Biochemist: What surface of the target does this binder cover? It is an antibody Fv directed at a DUF4259 domain-containing protein from Corynebacterium.

The target sequence is MGTWDIGPFDNDPAVDAVAALADGSFCMDQFRFDCGRGPLGTDEAESVIALAAVLNGYVPSKALAPALHFPFTLDDRRWIRRRASQALRPGSSELYDLWENAGELDTWLAETKKYVA

The starting Fv is VH: EVQLQQSGTVLARPGASVKMSCEASGYEFVFQLFHWVKQRPGQGLEWIGAIIAQFDDTSYIQKFKGKAKLTAVTSTTSVYMELSSLTNEDSAVYYCTLLELIENTFYWGQGTLVTVSA VL: EIVLTQSPVTLSVTPGDSVSLSCRASRDISDNLHWFQQTSHESPRLLIKYASVLESGIPSRFSGSGSGTDFTLSINSVETEDFGMYFCQQFKSLPYTFGGGTKLEIK

A model of the two together, with the target as the first chain:
Amino acid sequence: MGTWDIGPFDNDPAVDAVAALADGSFCMDQFRFDCGRGPLGTDEAESVIALAAVLNGYVPSKALAPALHFPFTLDDRRWIRRRASQALRPGSSELYDLWENAGELDTWLAETKKYVA
Amino acid sequence: EVQLQQSGTVLARPGASVKMSCEASGYEFVFQLFHWVKQRPGQGLEWIGAIIAQFDDTSYIQKFKGKAKLTAVTSTTSVYMELSSLTNEDSAVYYCTLLELIENTFYWGQGTLVTVSA
Amino acid sequence: EIVLTQSPVTLSVTPGDSVSLSCRASRDISDNLHWFQQTSHESPRLLIKYASVLESGIPSRFSGSGSGTDFTLSINSVETEDFGMYFCQQFKSLPYTFGGGTKLEIK
């Protein structure tokens, strides 16, 4: 439920976030509020990693290509990149701890950096 | 360096159609967002439409729906614009542009001049 | 469709003058605005992105400010190469649109 592989779009929060970008319903202010300033929850980390991948021109399918036109502000783009980078560091997200505990941390980091670096 | 090379000047008769091309080089990003812009002599810039080349995902300003058709080849750094039912109002320079997503910068082609005369 | 209104239509100045060009959007576009310069017989070039970020290779005498609906391009100490047309473009929503332009000309 929710995550089926290590790729940036292989989980429900990522797919849901990109779908909201594609149909124009994504609310950046609400997302930033939900994330807060501290360490990211698992769903928030998965979402922000997917958003960072979209900022770099990646989408999971043709149907979601309209996500590439979503009109982020410059500050929101910078926030997304910063928080995605933080999600890949210890102490900054629950997701990092989950992959570390699963013994898949190095594989997950290497794969994820291909999309968000 | 990213470069956009557009096809050459077109002379056409009213009622004809023309097809022009735009090829990007030096660009290696996964998806390519091309935009087309019209400029009549002594006038401003007018956005026509956009295509995401890999998906053939198009959008047009209402004025150009039915007038302009954007297409791309499947594997391509190239896009095409066809203008149909030409009139004198279509005489203009047509620019292609490429939105580079990482730095959020635009590259412009050199323009294609279309002249429609009886 | 978002309408961008540029003013003045024409601005006549002497090299060395400092000037400001206005672009006003018909609705809130946050910072989703670019400024372009076009000299005669050339394609436009990007000057300012996201209303205020100077594009690489553009002289620092150019700057941009504003958000929402009111935007300004400033040129500190105009040089002879700066004369030409200046356009704003919004990218908040499709279809993207341009302002009508401001002509900067020598007095």
């Amino acid at each position: 439920m929710g995550t089926w592989d290590i790729g940036p779009f292989d989980n429900d929060p990522a797919v849901d976030a990109v779908a909201a970008l594609a149909d124009g319903s994504f609310c950046m202010d609400q997302f930033r509020f939900d994330c807060g300033r501290g360490p990211l929850g698992t769903d928030e980390a998965e979402s922000v990693i997917a958003l960072a991948a979209v900022l770099n021109g990646y989408v999971p399918s043709k149907a979601l290509a309209p996500a590439l036109h979503f009109p982020f502000t410059l500050d929101d783009r910078r926030w997304i990149r910063r928080r995605a980078s933080q999600a890949l560091r210890p102490g900054s997200s629950e997701l990092y701890d989950l992959w570390e505990n699963a013994g898949e941390l190095d594989t997950w980091l290497a794969e994820t950096k291909k999309y968000v670096a | 360096e990213v470069q956009l090379q557009q096809s050459g000047t077109v002379l056409a008769r009213p009622g004809a159609s023309v097809k022009m091309s735009c090829e990007a080089s030096g660009y290696e990003f996964v998806f390519q967002l091309f935009h087309w812009v019209k400029q009549r002599p002594g006038q401003g810039l007018e956005w026509i439409g956009a295509i995401i080349a890999q998906f053939d995902d198009t959008s047009y300003i209402q004025k150009f729906k039915g007038k302009a058709k954007l297409t791309a080849v499947t594997s391509t750094t190239s896009v095409y614009m066809e203008l149909s039912s030409l009139t004198n109002e279509d005489s203009a320079v047509y620019y292609c542009t490429l939105l580079e997503l990482i730095e959020n910068t635009f590259y412009w082609g050199q323009g294609t001049l279309v002249t429609v005369s009886a | 469709e978002i309408v961008l209104t540029q003013s003045p239509v024409t601005l006549s100045v002497t090299p060395g003058d400092s000037v400001s060009l206005s672009c006003r959007a018909s609705r809130d576009i946050s910072d989703n605005l670019h400024w372009f310069q076009q000299t005669s017989h050339e394609s436009p070039r990007l000057l300012i992105k996201y209303a205020s970020v100077l594009e690489s290779g553009i002289p620092s005498r150019f700057s941009g400010s504003g958000s929402g609906t009111d935007f300004t391009l400033s040129i500190n100490s105009v040089e002879t190469e700066d004369f030409g047309m200046y356009f704003c473009q919004q990218f908040k929503s499709l279809p993207y649109t341009f302002g009508g332009g401001t002509k900067l000309e020598i007095k």

Structural biologist: It covers a run of helices and loops from about Asn56 to Arg77, including Tyr58, Ala65, Leu68, His69 and the loop from Pro71 to Thr73. Target residues have no prefix, while binder residues take H: or L: for the heavy or light chain, numbered sequentially along each. All structures and binding outcomes here are computed predictions, not measurements. Each design is compared with its parent, the best design up to that point.

Biochemist: How would H:Phe55Tyr + L:Tyr96Thr change engagement with the target?

Structural biologist: It is predicted to weaken engagement greatly. In the parent, H:Phe55 in CDR-H2 lies against Val59, Ser61, Lys62 and Ala65, while L:Tyr96 in CDR-L3 grazes His69. One edit adds a hydroxyl and the other removes a ring, but the design cannot be placed reliably on the target, and this pair alone cannot separate their effects.

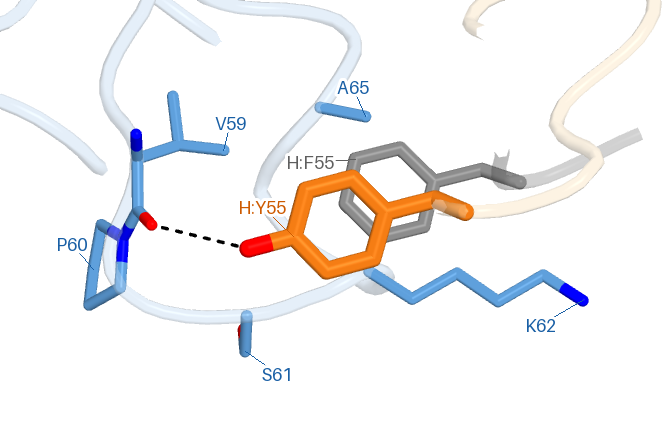
H:Phe55Tyr beside Val59, Ser61, Lys62 and Ala65, with the old side chain gray, the new one orange and target residues blue. The close-ups each come from a single predicted structure, whose polar contacts are dashed; the text goes by what most predictions agree on, which may be fewer bonds.

Biochemist: If L:Asn32Lys were made, would binding suffer?

Structural biologist: Yes, predicted binding suffers badly. L:Asn32 in CDR-L1 hydrogen-bonds to the backbone of Phe72, and with lysine no dependable bound arrangement emerges. A long, charged side chain probably cannot stand in for a short amide so close to the target loop.

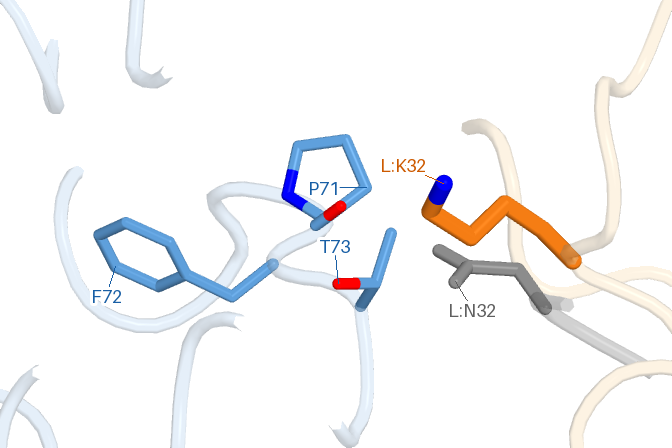
L:Asn32Lys beside Pro71, Phe72 and Thr73.

Biochemist: Does L:Asn32Ser reduce the binder's hold?

Structural biologist: Yes, the modelled hold is reduced, though less than with lysine. Serine only brushes Pro71 and Phe72, and the hydrogen bond is gone. It is polar, but seems too short to reach the target backbone.

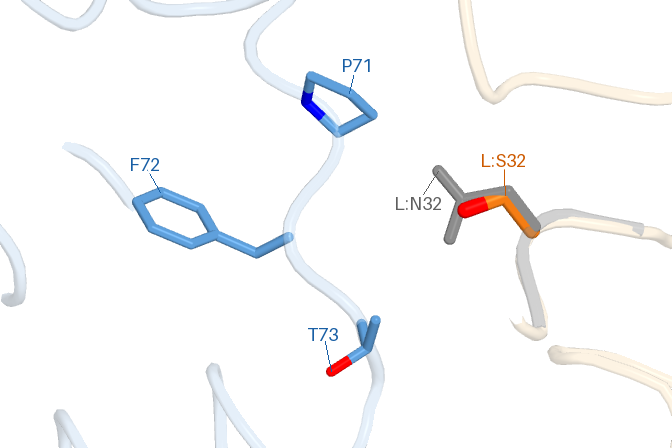
L:Asn32Ser with Pro71, Phe72 and Thr73.

Biochemist: What happens to binding with L:Asp31Val?

Structural biologist: It is expected to fall sharply. L:Asp31, also in CDR-L1, rests on Thr73 and hydrogen-bonds to the backbone of Leu74, where loop gives way to helix. Aspartate suits the exposed backbone amides at the start of a helix. Valine's side chain cannot accept that bond, which may be why the design finds no convincing position.

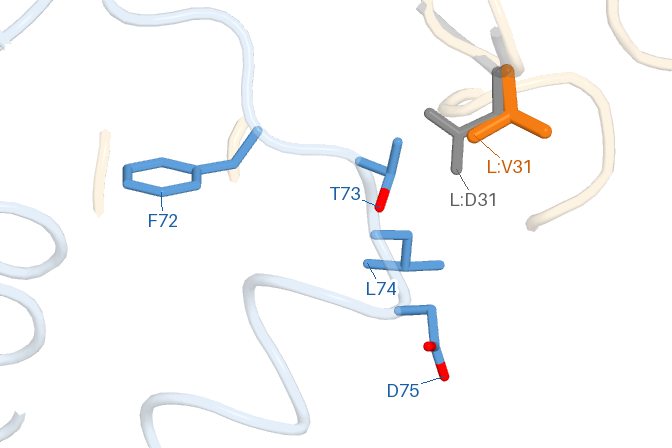
L:Asp31Val overlaid on the parent's pose, near Thr73, Leu74 and Asp75.

Biochemist: Can you tell me whether H:Ile102Arg improves or worsens binding?

Structural biologist: It improves predicted binding, and this design becomes the parent. H:Ile102 in CDR-H3 sits against Asn56. Arginine keeps that contact, and its own backbone now hydrogen-bonds to Arg77 and Arg81. A flexible side chain with a polar tip may fit this polar patch better than branched isoleucine does.

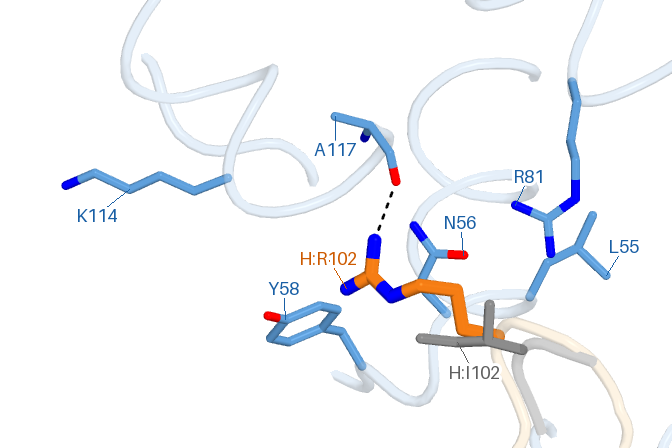
H:Ile102Arg among Asn56, Arg81, Lys114 and Ala117.

Biochemist: Is H:Phe31Asp + L:Asp31Glu worth pursuing?

Structural biologist: No, it is predicted to bind worse. H:Phe31 in CDR-H1 covers Gly57 and Tyr58, whereas aspartate reaches only Gly57. L:Glu31 keeps its charge but has no stable contact, giving up Thr73 and Leu74, perhaps because it is too long. L:Asn32 gains a hydrogen bond to the Pro71 backbone, apparently without compensating. Either edit could be responsible.

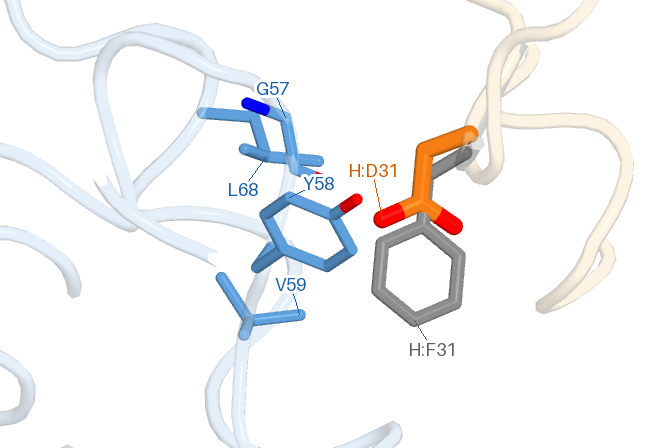
H:Phe31Asp beside Gly57, Tyr58, Val59 and Leu68.

Biochemist: How would H:Leu33Asn + L:Asp31Ile change engagement?

Structural biologist: Computed engagement is much weaker. H:Leu33 in CDR-H1 offers a nonpolar surface to Leu68 and His69, and asparagine makes it polar. L:Ile31, like valine, lacks an acceptor for the Leu74 backbone. Both changes could hurt, but the complex is too uncertain to show new contacts.

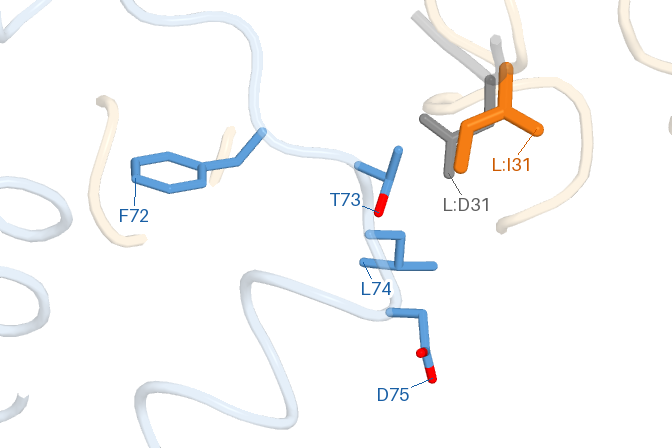
L:Asp31Ile overlaid on the parent's pose, near Thr73 and Leu74.

Biochemist: Would binding suffer with L:Asn32Phe?

Structural biologist: Yes, severely, by the prediction. The ring lies against Pro71, Phe72 and Thr73 but cannot make asparagine's hydrogen bond. Although L:Tyr50 now bonds to the Phe72 backbone, L:Asp31 loses its packing against Thr73 and L:Lys92 comes off Pro71. The extra bulk seems to unsettle its neighbors.

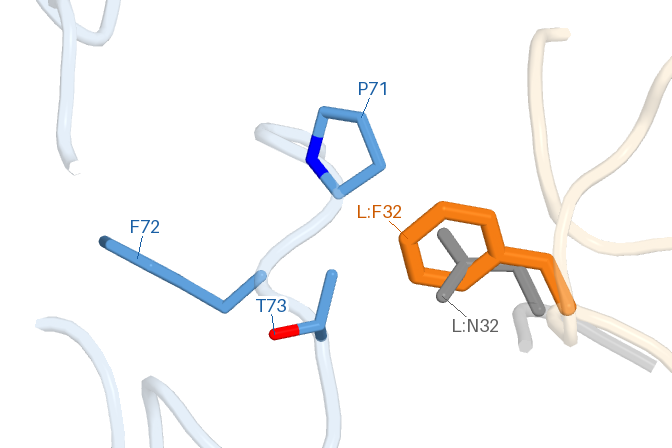
L:Asn32Phe next to Pro71, Phe72 and Thr73.

Biochemist: Does H:Leu101Asp + L:Leu94Ile loosen the hold?

Structural biologist: Yes, the predicted hold is far looser. In the parent, H:Leu101 in CDR-H3 touches Gly57 and bonds through its backbone to Arg77, while L:Leu94 in CDR-L3 leans on His69. Burying a charge or moving a branch point might disturb that packing, but there is no trustworthy complex to explain the loss.

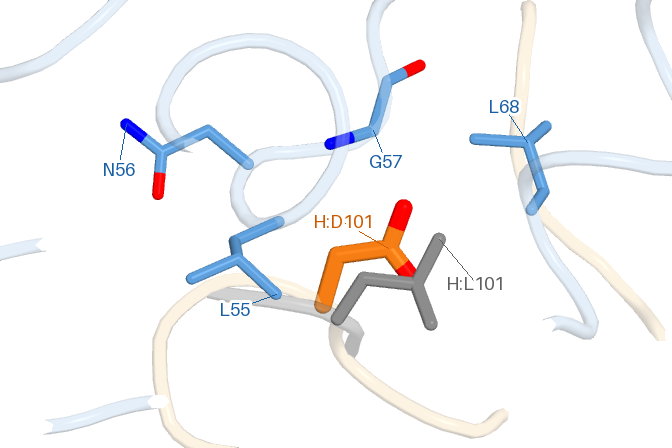
H:Leu101Asp overlaid on the parent's pose, near Leu55, Asn56, Gly57 and Leu68.

Biochemist: What happens to binding with H:Ile52Tyr + L:Leu94Arg?

Structural biologist: It is expected to drop steeply. H:Ile52 in CDR-H2 fits against Ala65, Leu68 and His69, and L:Leu94 also meets His69. Both replacements are larger and more polar, so crowding around that helix is plausible. With no settled placement for the design, that remains a guess.

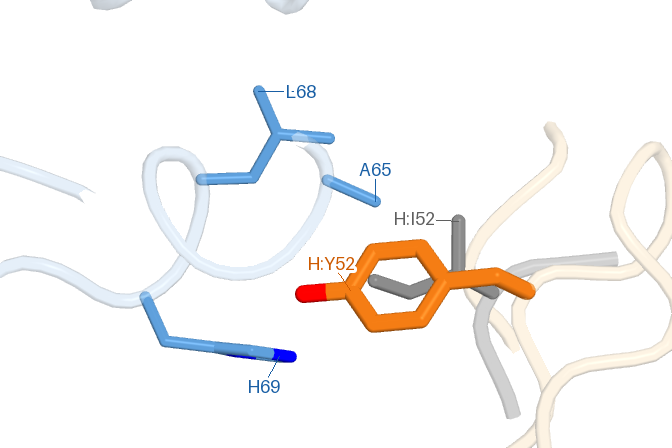
H:Ile52Tyr overlaid on the parent's pose, near Ala65, Leu68 and His69.

Biochemist: Does L:Asp31Asn + L:Tyr50Ile improve or worsen binding?

Structural biologist: It greatly worsens modelled binding. L:Tyr50 in CDR-L2 spreads over Thr73, Leu74 and Arg77 and hydrogen-bonds to Arg77. Isoleucine has neither ring nor hydroxyl, and L:Asn31 removes the charge facing the Leu74 backbone. The new contacts cannot be read with confidence, and neither edit can be singled out.

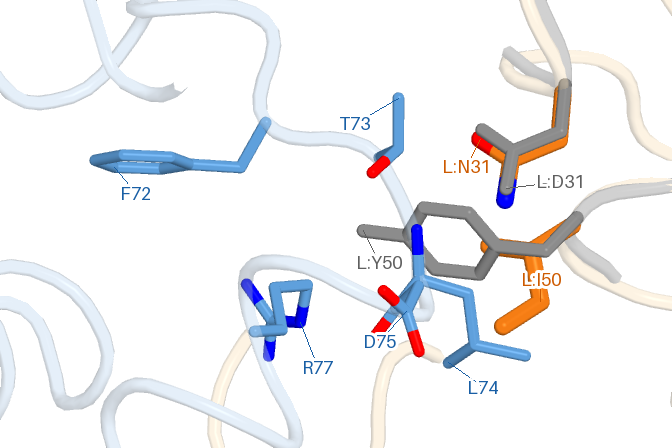
L:Asp31Asn + L:Tyr50Ile overlaid on the parent's pose, near Thr73, Leu74 and Arg77.

Biochemist: Is L:Asp31Pro worth pursuing?

Structural biologist: No, its computed binding is far worse. Proline still meets Thr73, and H:Leu101 picks up Leu68, but the hydrogen bond to Leu74 disappears. Together with the valine result, this suggests that nonpolar contact cannot replace a well-placed carboxylate here.

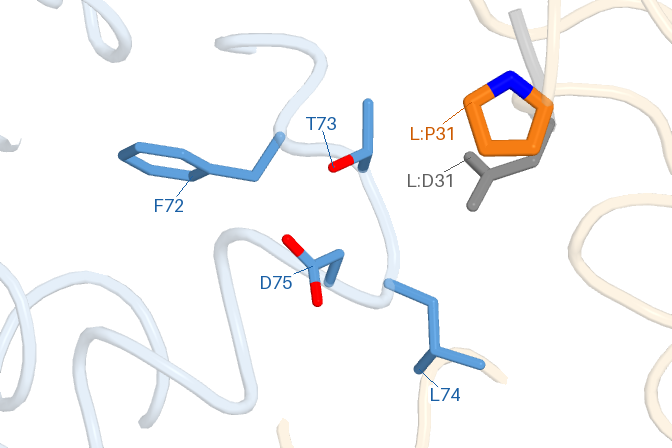
L:Asp31Pro beside Thr73, Leu74 and Asp75.

Biochemist: How would H:Arg102Glu change engagement?

Structural biologist: Predicted engagement weakens a great deal. The backbone bonds to Arg77 and Arg81 persist, but the Asn56 contact goes. Elsewhere H:Ile52 leaves His69, while the H:Phe55 backbone gains a bond to Lys62. An acid might look attractive near two arginines, yet the side chain's fit against Asn56 appears to matter more.

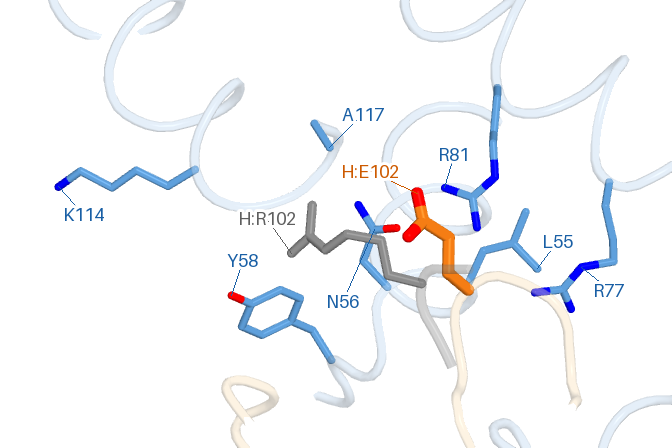
H:Arg102Glu among Asn56, Arg77, Arg81 and Ala117.

Biochemist: If H:Arg102Leu were made, would binding suffer?

Structural biologist: Yes, it is predicted to suffer, though less than with glutamate. Leucine also keeps the backbone bonds and loses Asn56, and H:Ile52 slips off Leu68. Those bonds alone therefore seem insufficient to explain arginine's advantage.

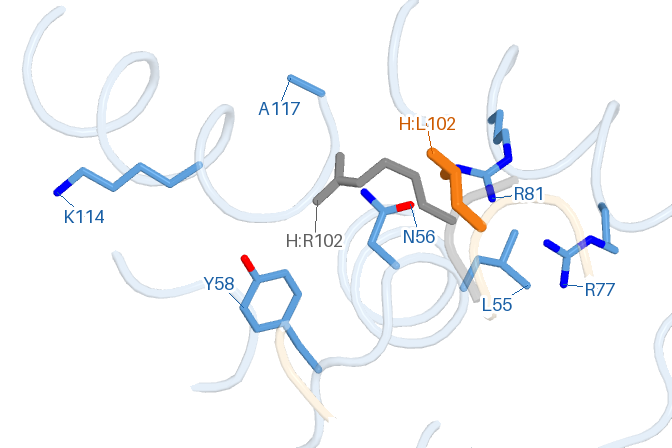
H:Arg102Leu with Asn56, Arg77, Arg81 and Ala117.

Biochemist: Does H:Phe31Leu + L:Tyr50Val reduce the hold?

Structural biologist: Yes, the modelled hold is much reduced. Smaller aliphatic groups replace the ring over Gly57 and Tyr58 and the ring over Thr73, Leu74 and Arg77, and no reliable complex results. Broad aromatic surfaces may be needed at either site or at both.

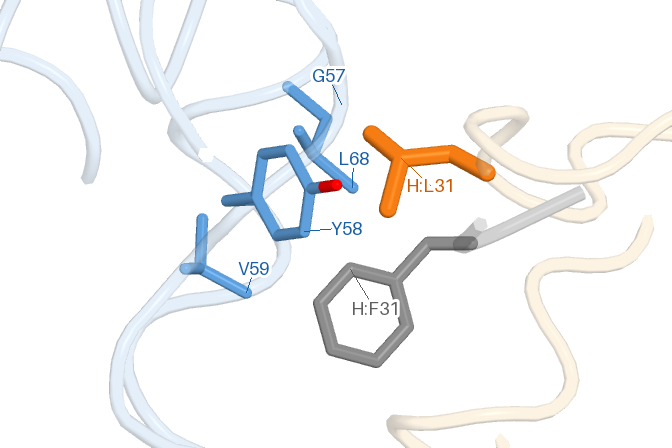
H:Phe31Leu overlaid on the parent's pose, near Gly57 and Tyr58.

Biochemist: What happens to binding with L:Tyr50Phe + L:Lys92Phe?

Structural biologist: It is expected to go up, and this design becomes the parent. L:Phe50 stays on Leu74 and Arg77, giving up Thr73 and the hydrogen bond to Arg77. L:Phe92 in CDR-L3 meets Pro71 as lysine does, and aromatic rings generally pair well with proline. New hydrogen bonds join L:Asn32 to the Pro71 backbone and L:Tyr96 to His69, while H:Ile52 loses His69 and H:Leu101 loses its bond to Arg77. The light chain may sit more snugly, but the credit belongs to the pair.

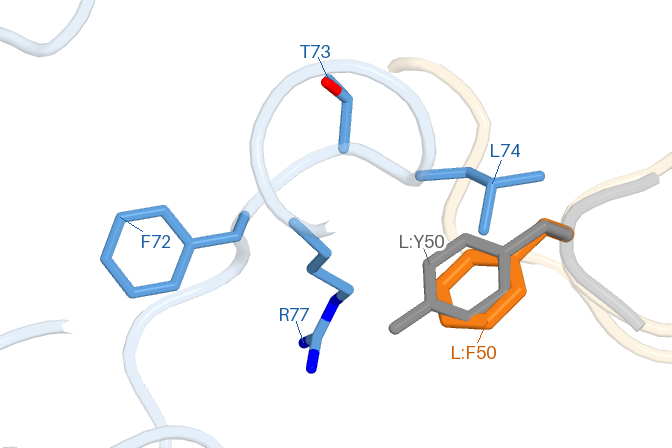
L:Tyr50Phe beside Thr73, Leu74 and Arg77.

Biochemist: Can you tell me whether H:Phe55Tyr alone improves or worsens binding?

Structural biologist: Neither; it looks about neutral in the prediction, so the parent stays. Tyrosine keeps Val59, Lys62 and Ala65, trades Ser61 for Leu68 and hydrogen-bonds to the Val59 backbone, while H:Asp57 gains Ala65. The new bond may only repay the cost of taking the hydroxyl out of water. This points toward L:Tyr96Thr as the trouble in the earlier pair, although the parents differ.

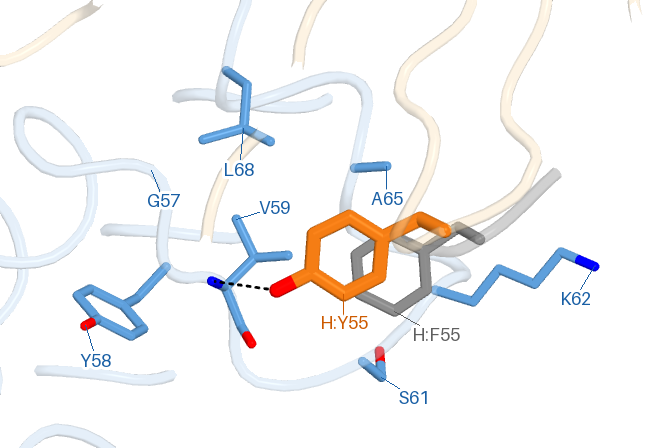
H:Phe55Tyr among Val59, Lys62, Ala65 and Leu68.

Biochemist: Which design is best overall?

Structural biologist: The one carrying H:Ile102Arg + L:Tyr50Phe + L:Lys92Phe. It is predicted to bind far better than the starting Fv, and its interface is modelled with confidence. In that complex H:Arg102 lies against Asn56 and hydrogen-bonds to the backbone of Ala117, another possible reason for arginine's advantage.

Its sequence is VH: EVQLQQSGTVLARPGASVKMSCEASGYEFVFQLFHWVKQRPGQGLEWIGAIIAQFDDTSYIQKFKGKAKLTAVTSTTSVYMELSSLTNEDSAVYYCTLLELRENTFYWGQGTLVTVSA VL: EIVLTQSPVTLSVTPGDSVSLSCRASRDISDNLHWFQQTSHESPRLLIKFASVLESGIPSRFSGSGSGTDFTLSINSVETEDFGMYFCQQFFSLPYTFGGGTKLEIK

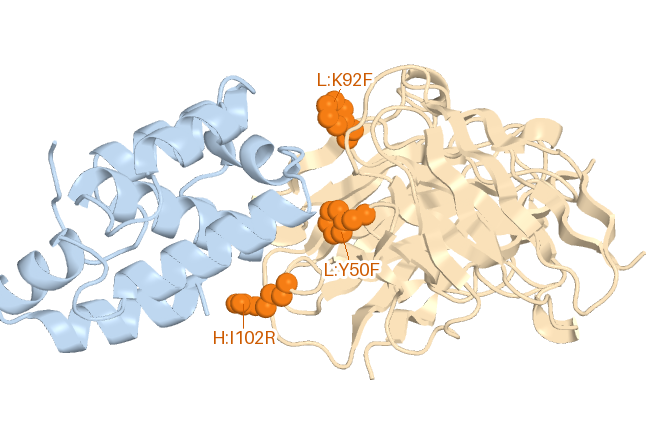
The whole final complex, with the target pale blue, the binder pale orange and the side chains that differ from the start as orange spheres.

Biochemist: What does this target want from a binder?

Structural biologist: The predictions most clearly favor short polar side chains that reach the target backbone from Pro71 to Leu74, namely L:Asp31 and L:Asn32. Every design replacing either fares worse. Beside Asn56 they favor the long, basic H:Arg102 over isoleucine, leucine and especially glutamate.

Around these they favor rings: H:Phe31 on Gly57 and Tyr58, H:Phe55 or tyrosine between Val59 and Ala65, L:Phe50 on Leu74 and Arg77, and L:Phe92 on Pro71. His69 is met by L:Tyr96 and the medium-sized, nonpolar H:Leu33 and L:Leu94. Most of these preferences rest on paired edits, so they are less certain.

The predictions argue against trading hydrogen bonds to the target backbone for nonpolar bulk and, more tentatively, against shrinking the rings or putting larger or more polar groups against Leu68 and His69.